A lone tryptophan, set on a strand, is the most distinctive residue of this site, which also takes in helices and loops with a mix of hydrophobic and charged side chains. The target was the sucrose-phosphatase C-terminal domain-containing protein from Sulfidibacter corallicola, and the binder was a nanobody of 115 residues.

Target sequence: MEYQVRQEILDLHRFFQDWFNGVLPKNAASVQRLDRALNPQFRIVSPHGILTEKPRLMEGIEQAHGVHAGKGFRIWIDNVTCRQLSPDLMLATYEEWQESEGTKRGRVSSALFQKQVTAPNQVTWLHVHETWLPQSP

Starting nanobody: QVQLVESGGALVQPGGSLRLSCAASGFNIIFAFMRWYRQAPGKEREWVAGMSVLFDFTSYEDSVKGRFTISRDDARNTVYLQMNSLKPEDTAVYYCNVWDGGNYWGQGTQVTVSS

Structure prediction before any mutation:
Amino acid sequence: MEYQVRQEILDLHRFFQDWFNGVLPKNAASVQRLDRALNPQFRIVSPHGILTEKPRLMEGIEQAHGVHAGKGFRIWIDNVTCRQLSPDLMLATYEEWQESEGTKRGRVSSALFQKQVTAPNQVTWLHVHETWLPQSP
Amino acid sequence: QVQLVESGGALVQPGGSLRLSCAASGFNIIFAFMRWYRQAPGKEREWVAGMSVLFDFTSYEDSVKGRFTISRDDARNTVYLQMNSLKPEDTAVYYCNVWDGGNYWGQGTQVTVSS
Repeated sequence: MEYQVRQEILDLHRFFQDWFNGVLPKNAASVQRLDRALNPQFRIVSPHGILTEKPRLMEGIEQAHGVHAGKGFRIWIDNVTCRQLSPDLMLATYEEWQESEGTKRGRVSSALFQKQVTAPNQVTWLHVHETWLPQSP
Repeated sequence: QVQLVESGGALVQPGGSLRLSCAASGFNIIFAFMRWYRQAPGKEREWVAGMSVLFDFTSYEDSVKGRFTISRDDARNTVYLQMNSLKPEDTAVYYCNVWDGGNYWGQGTQVTVSS
């Protein structure tokens, strides 16, 4: 399960990077990668403390297409640790770093995954909680 | 149902500052993609700034970057545009815009930068 979770974290953030850069076609087929990854009851808490449910996230993703195009935008993942909670349930903690126009900022996330054979990496995202990392010079 | 009401437009001297407000009703701005546009006399409407709380970004048109700041007050369901170091070229009607299952516009607020 850990291999699938690590791969899913990397792959979904590659999707977000490509989507925000406008590299992917702006259509339903491209967005399906996100839809297939997320459990129907998926929720995320942003670093601003705002809880968002899957339907609202899916409605908003189209509006975010290409918003970082031409800005040197990158996302990378660092320091992934996984903890098996049950045979079908894994908690991961990782850093997500974003860079745009030469400025970078990081967040640490706790993410809960469940086995799902029909998902892109055979795991679905159940919940994410994000916190800003301390700013560094 | 969905309403956007801009306010704060005024006559100011070059180098001055203004803060525009966009009071939103009929939806929650934390789930929306909020934008500011402007239209100068005889010109087409142009995008100025945008923000998404959901995807945690702000973005600016190049000519206002470093001078304008978009922000929000979630409790008042209001978006702001802080405009510093104003230039005559910033003279326009400023419009608030939202996408939330549809595209909606406010009526605009006039900003005039003149000696």

Every structure and outcome here reflects a computed view of the interface, not a laboratory measurement. Residues are numbered sequentially along each chain, with no antibody scheme applied, and all mutations were in the binder. The starting design had no reliable position on the target, so its contacts could not be assigned.

## Mutant 1: F57M

Phe57 in CDR2 gave up its aromatic ring for a flexible methionine. With F57M swapped in, the nanobody ended up a weaker predicted binder than the starting design. The mutant had no dependable placement either, which left no contacts to explain the loss, and Phe57 stayed.

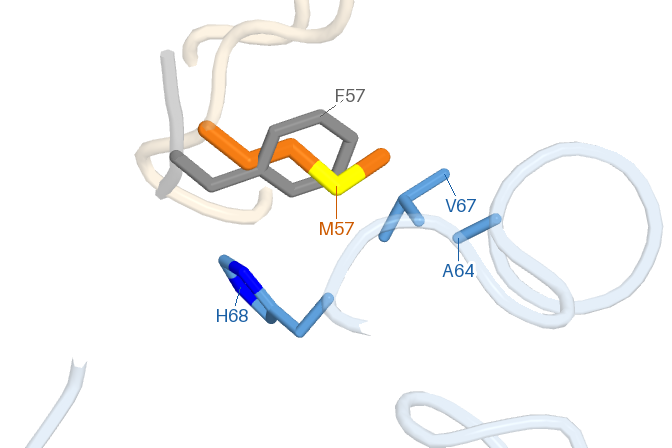
F57M near target Ala64, Val67 and His68, with the old side chain in gray, the new one in orange and target residues in blue. In every panel, a dashed line is a polar contact in that particular model; a bond that most other predictions lack is treated as absent in the text.

## Mutant 2: F55M

The same exchange was evaluated at Phe55, also in CDR2. This binder was predicted to bind more weakly than the start and was set aside. Methionine is hydrophobic but has more freedom to lose on burial, a possible cost that the unsettled complex could not confirm.

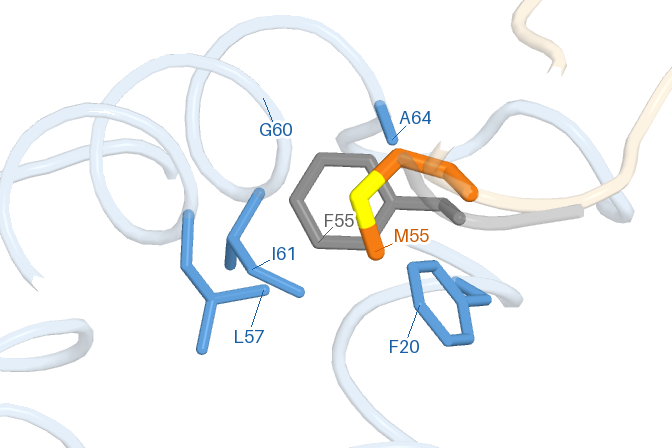
F55M with target Phe20, Leu57, Gly60, Ile61 and Ala64.

## Mutant 3: R35V

At the end of CDR1, the long, positively charged Arg35 became a short, nonpolar valine. In predicted binding, the R35V variant was impaired. Valine has none of arginine's side-chain hydrogen bonding, though neither design was placed well enough to identify a lost partner. Arg35 was retained.

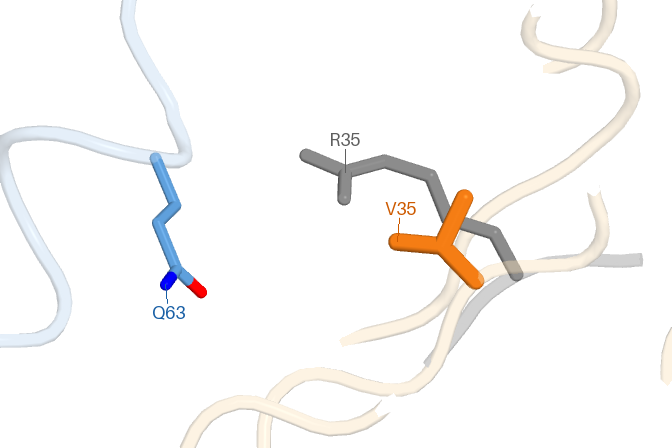
R35V beside target Gln63.

## Mutant 4: F33H

Histidine put a smaller, polar ring in place of Phe33 in CDR1. Given F33H, the variant was expected to fall short of the starting design in binding the target, and it was dropped. Its docking remained uncertain, and so did the cause.

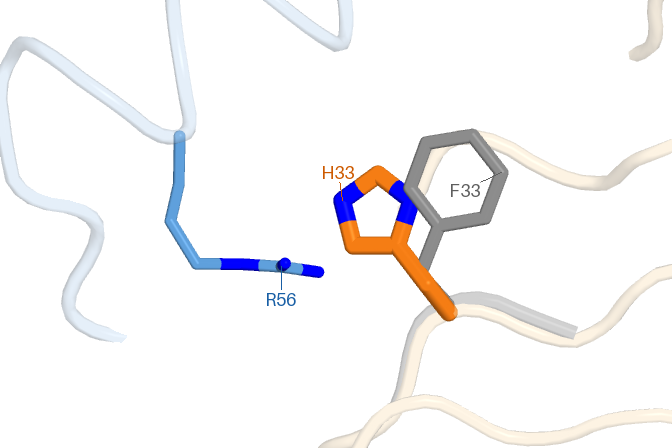
F33H near target Arg56, with the old binder laid onto the new pose.

## Mutant 5: I30N/F55I/S59L

Ile30 in CDR1 became a polar asparagine, while Phe55 and Ser59 in CDR2 became isoleucine and leucine. As far as modelled binding went, the combination was detrimental, and it was not kept. With no trustworthy interface and three simultaneous mutations, the loss could not be pinned on any one of them.

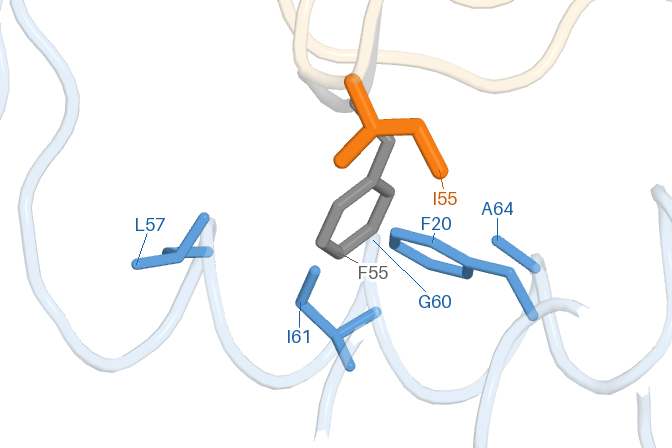
F55I among target Phe20, Leu57, Gly60, Ile61 and Ala64.

## Mutant 6: F33S

Here the binder's Phe33 lost its ring altogether, leaving a small serine. With F33S present, the binder's hold on the target was predicted to loosen. Both polar replacements had now fared worse than phenylalanine in this background, although no settled structure showed why. Phe33 remained.

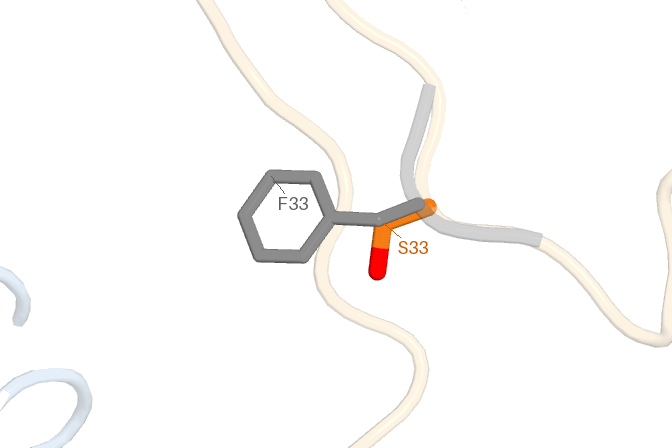
F33S, with the old binder laid onto the new pose and no target residue close enough to draw.

## Mutant 7: D56R

Arginine reversed the charge of Asp56 in CDR2 and lengthened the side chain. Swapping in D56R left the nanobody a weaker binder in the prediction. Charge or bulk could have been responsible, but the complex was again too uncertain to say, and the start was still the best design so far.

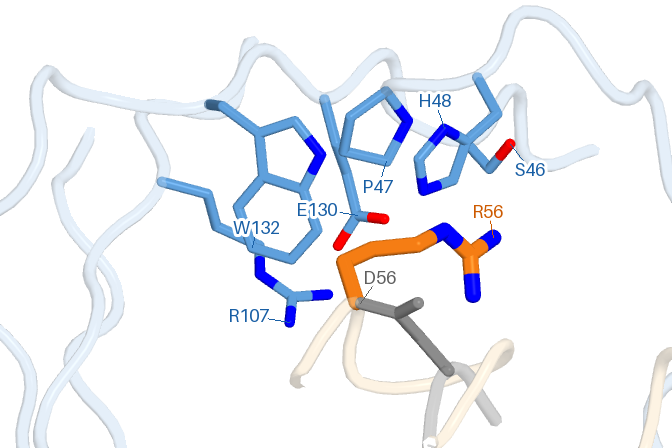
D56R with target residues including His48, Arg107, Glu130 and Trp132.

## Mutant 8: D100Y

Asp100 in CDR3 was replaced by tyrosine, a neutral aromatic residue with a hydroxyl at its tip. On evaluation, this binder was predicted to bind far more strongly than the start, and D100Y was carried forward.

The nanobody now took up a well-defined position, with Tyr100 lying against target Arg56 and hydrogen bonding to it. Aspartate might seem the natural partner for an arginine, but tyrosine offers a broad surface for the side chain to rest on as well as a polar group. That pairing probably helped anchor the loop.

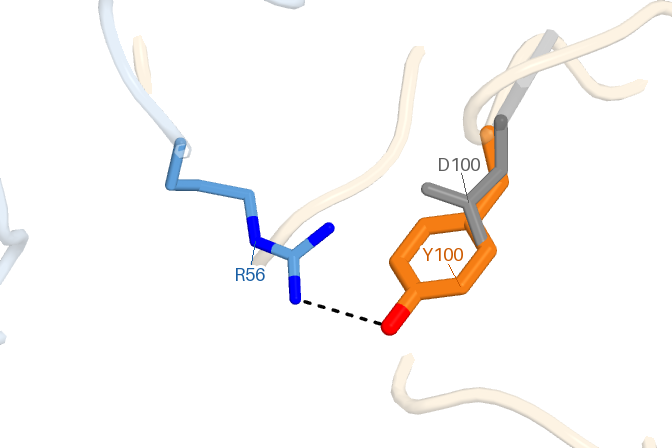
D100Y beside target Arg56.

## Mutant 9: F31P/F33W/L54K

In the best design so far, Phe31 of CDR1 touched target Arg56, and Phe33 covered target Gly60, Gln63 and Ala64. Leu54 of CDR2 rested on target Thr52, Arg56 and Leu57. They became proline, tryptophan and lysine, respectively.

Given these mutations, the variant was expected to fall far short of that design in binding, and it was discarded. It no longer docked in a defined way. Proline may have distorted the loop, tryptophan may have crowded the helix, or lysine may have been repelled by target Arg56; the mutant did not separate these possibilities.

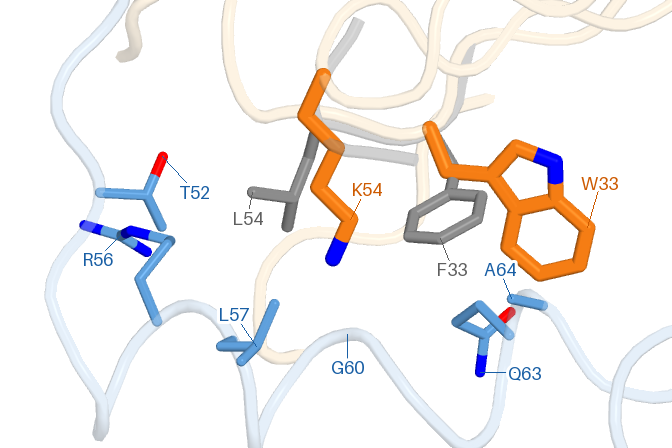
L54K and F33W laid onto the earlier design's pose, with target Thr52, Arg56, Leu57, Gly60, Gln63 and Ala64.

## Mutant 10: W99P

Trp99 in CDR3, which lay across target Glu59, Gly60 and Gln63, was changed to proline. For predicted binding, W99P was severely detrimental, and Trp99 stayed. The mutant had no credible placement. Proline removes a large packing surface and restricts the backbone, so it may also have displaced the binder's neighboring Tyr100.

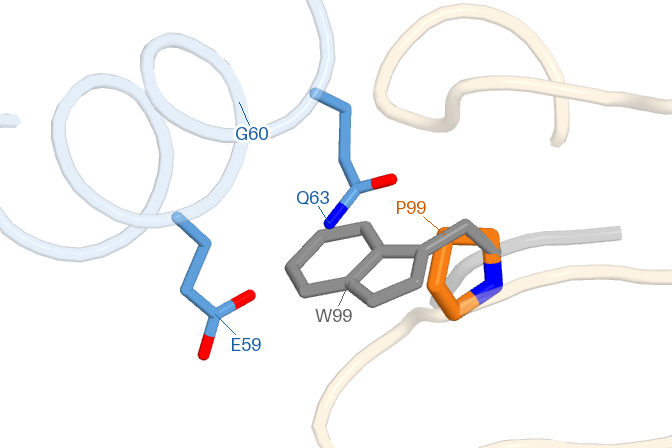
W99P with target Glu59, Gly60 and Gln63.

## Mutant 11: D56M

The binder's Asp56 formed a salt bridge with target Arg107, hydrogen bonded to target His48 and touched target Trp132. With methionine in its place, the binder's grip was predicted to stay about the same.

Met56 lost the polar interactions but nestled against target Pro47, His48 and Trp132. Nonpolar packing apparently made up the difference. The nearby target Arg107 also suggested charge repulsion as a reason for the earlier D56R result. With nothing gained, Asp56 was kept.

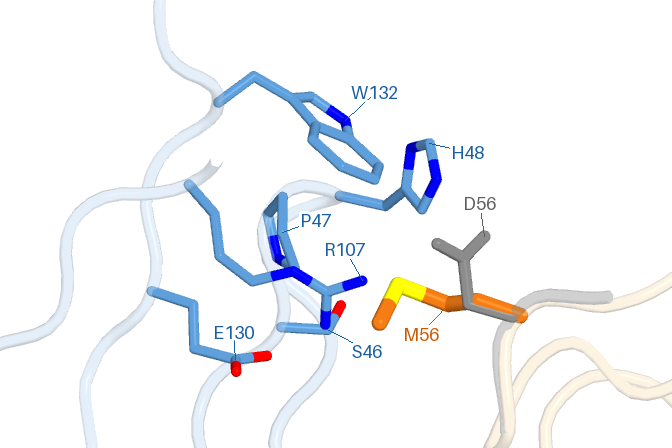
D56M with target residues including Pro47, His48, Arg107 and Trp132.

## Mutant 12: F31L/F33T/W99F

Three aromatic residues of the binder were made smaller. Phe31 had contacted target Arg56; Phe33, target Gly60, Gln63 and Ala64; and Trp99, target Glu59, Gly60 and Gln63. With leucine, threonine and phenylalanine swapped in, the nanobody ended up a stronger predicted binder and became the best design so far.

Leu31 still met target Arg56, Thr33 touched target Gln63, and Phe99 lay on target Glu59 and Gln63. New hydrogen bonds joined the binder's Arg35 to the backbone of target Gln63, and the backbone of its Gly101 to target Glu59. Meanwhile, target Arg56 lost its contact with binder Leu54 and its hydrogen bond to binder Tyr100.

Smaller side chains may have let the loops settle differently against the helix. No single mutation could take the credit, especially as polar residues at binder position 33 had done poorly on their own in the starting design.

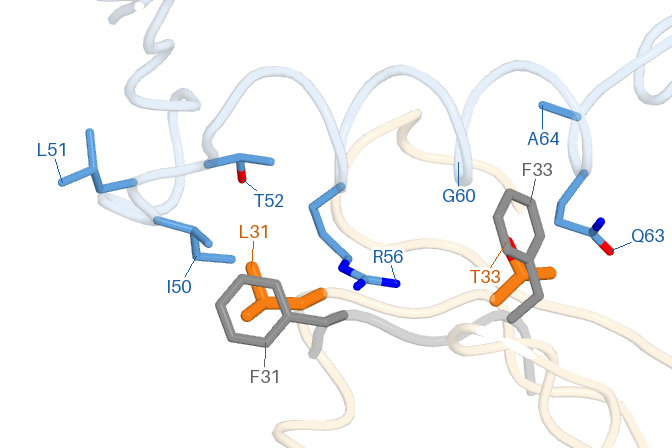
F31L and F33T with target residues including Ile50, Arg56, Gly60, Gln63 and Ala64.

## Mutant 13: F55R

Arginine replaced the binder's Phe55, which sat among target Phe20, Leu57, Gly60, Ile61 and Ala64. When evaluated, this binder was predicted to bind far more weakly than the best design so far, and it was rejected. Its position on the target became indeterminate. The likely reason was the cost of burying a charge in a nonpolar patch with nothing to compensate for it.

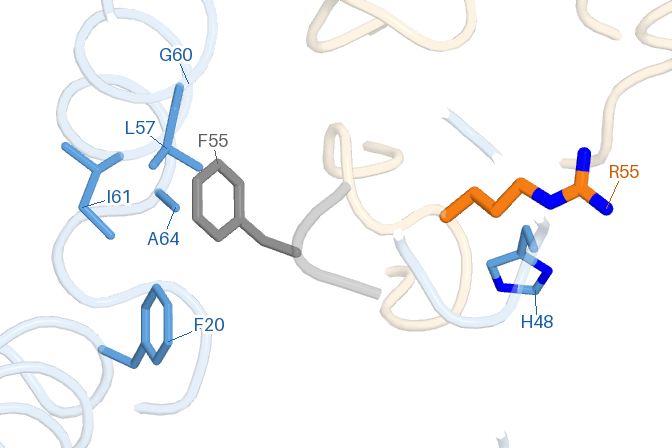
F55R laid onto the earlier design's pose, with target Phe20, His48, Leu57, Gly60, Ile61 and Ala64.

## Mutant 14: F57Y

Phe57 in CDR2 leaned on target Ala64 and Val67, and tyrosine added a hydroxyl to its ring. In computed binding, the F57Y variant was improved, and the mutation was kept.

Tyr57 touched the same target residues with no new hydrogen bond, so the contacts did not explain the gain. Together with the earlier loss from methionine, the result suggested a preference for a ring here, perhaps one with a polar edge facing solvent.

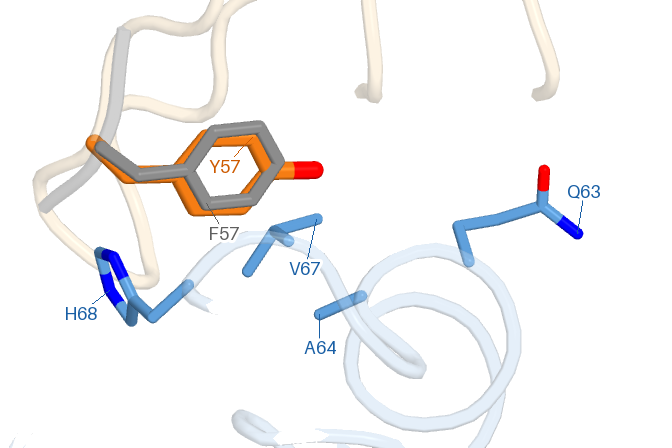
F57Y with target Gln63, Ala64, Val67 and His68.

## Mutant 15: L54H

Leu54 in CDR2, by now in contact with target Thr52 and Leu57, became histidine. Given L54H, the variant was expected to fall short of the best design so far in binding, so leucine stayed.

His54 hydrogen bonded to target Thr52 and still touched target Leu57. The new bond presumably did not repay the cost of taking a polar ring out of water and giving up leucine's hydrophobic fit.

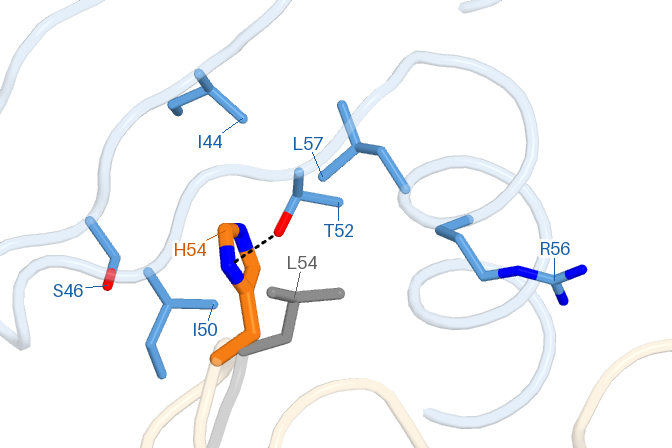
L54H with target residues including Ile50, Thr52, Arg56 and Leu57.

## Mutant 16: F55I

The binder's Phe55, now resting on target Phe20, Leu57, Gly60 and Ile61, was changed to isoleucine. As far as predicted binding went, F55I was beneficial, and it was carried forward.

Ile55 kept target Phe20, Gly60 and Ile61 but no longer reached target Leu57, while binder Leu54 regained its contact with target Arg56. A compact, branched side chain may have fitted the patch better than a ring, without the flexibility of methionine. The same mutation had been part of the unsuccessful I30N/F55I/S59L, where its companions or the poorly docked background could have masked its value.

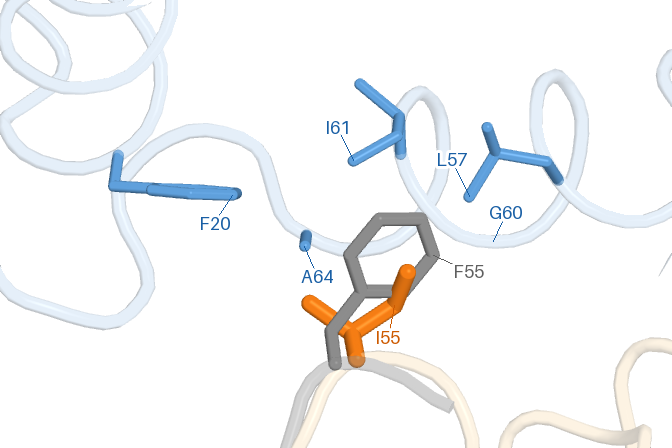
F55I with target Phe20, Leu57, Gly60, Ile61 and Ala64.

## What the target wants from a binder

The best design overall carried F31L/F33T/F55I/F57Y/W99F/D100Y. It had a confidently modelled interface and was predicted to bind far better than the start.

Final nanobody: QVQLVESGGALVQPGGSLRLSCAASGFNIILATMRWYRQAPGKEREWVAGMSVLIDYTSYEDSVKGRFTISRDDARNTVYLQMNSLKPEDTAVYYCNVFYGGNYWGQGTQVTVSS

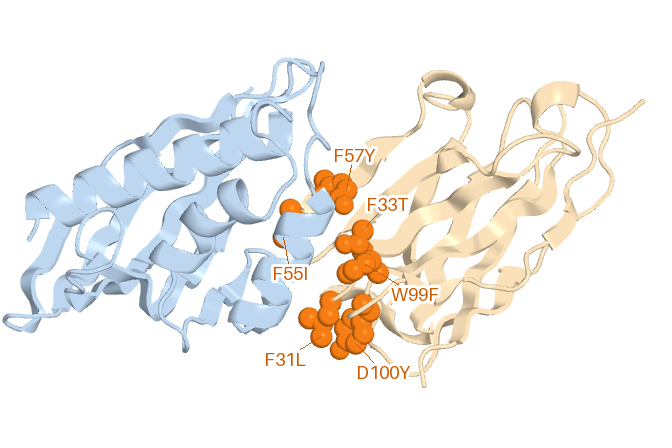
The whole final complex, with the target in pale blue, the binder in pale orange and side chains that differ from the start as orange spheres.

The predictions favor a largely hydrophobic CDR2: a compact isoleucine at 55 against target Phe20, Gly60 and Ile61, leucine at 54 against target Thr52 and Arg56, and tyrosine at 57 over target Ala64 and Val67. Binder position 56, beside target Trp132, accepts either aspartate for polar bonds or methionine for packing.

Along the target's helix, they favor tyrosine at binder position 100 against target Arg56, the single change that first gave a defined complex. They also favor binder Leu31, Thr33 and Phe99 as a set, with Arg35 and the Gly101 backbone hydrogen bonding to target Gln63 and Glu59, respectively. Binder Ile30 and Val53 touched target Ile50, and framework Lys65 formed a salt bridge with target Glu101, though none of these three was tested alone.

The predictions argue against arginine at binder positions 55 or 56, histidine at 54, proline at 99 and valine at 35. On the whole, they favor nonpolar and aromatic side chains sized to fit the surface, even over a substitution that adds a hydrogen bond.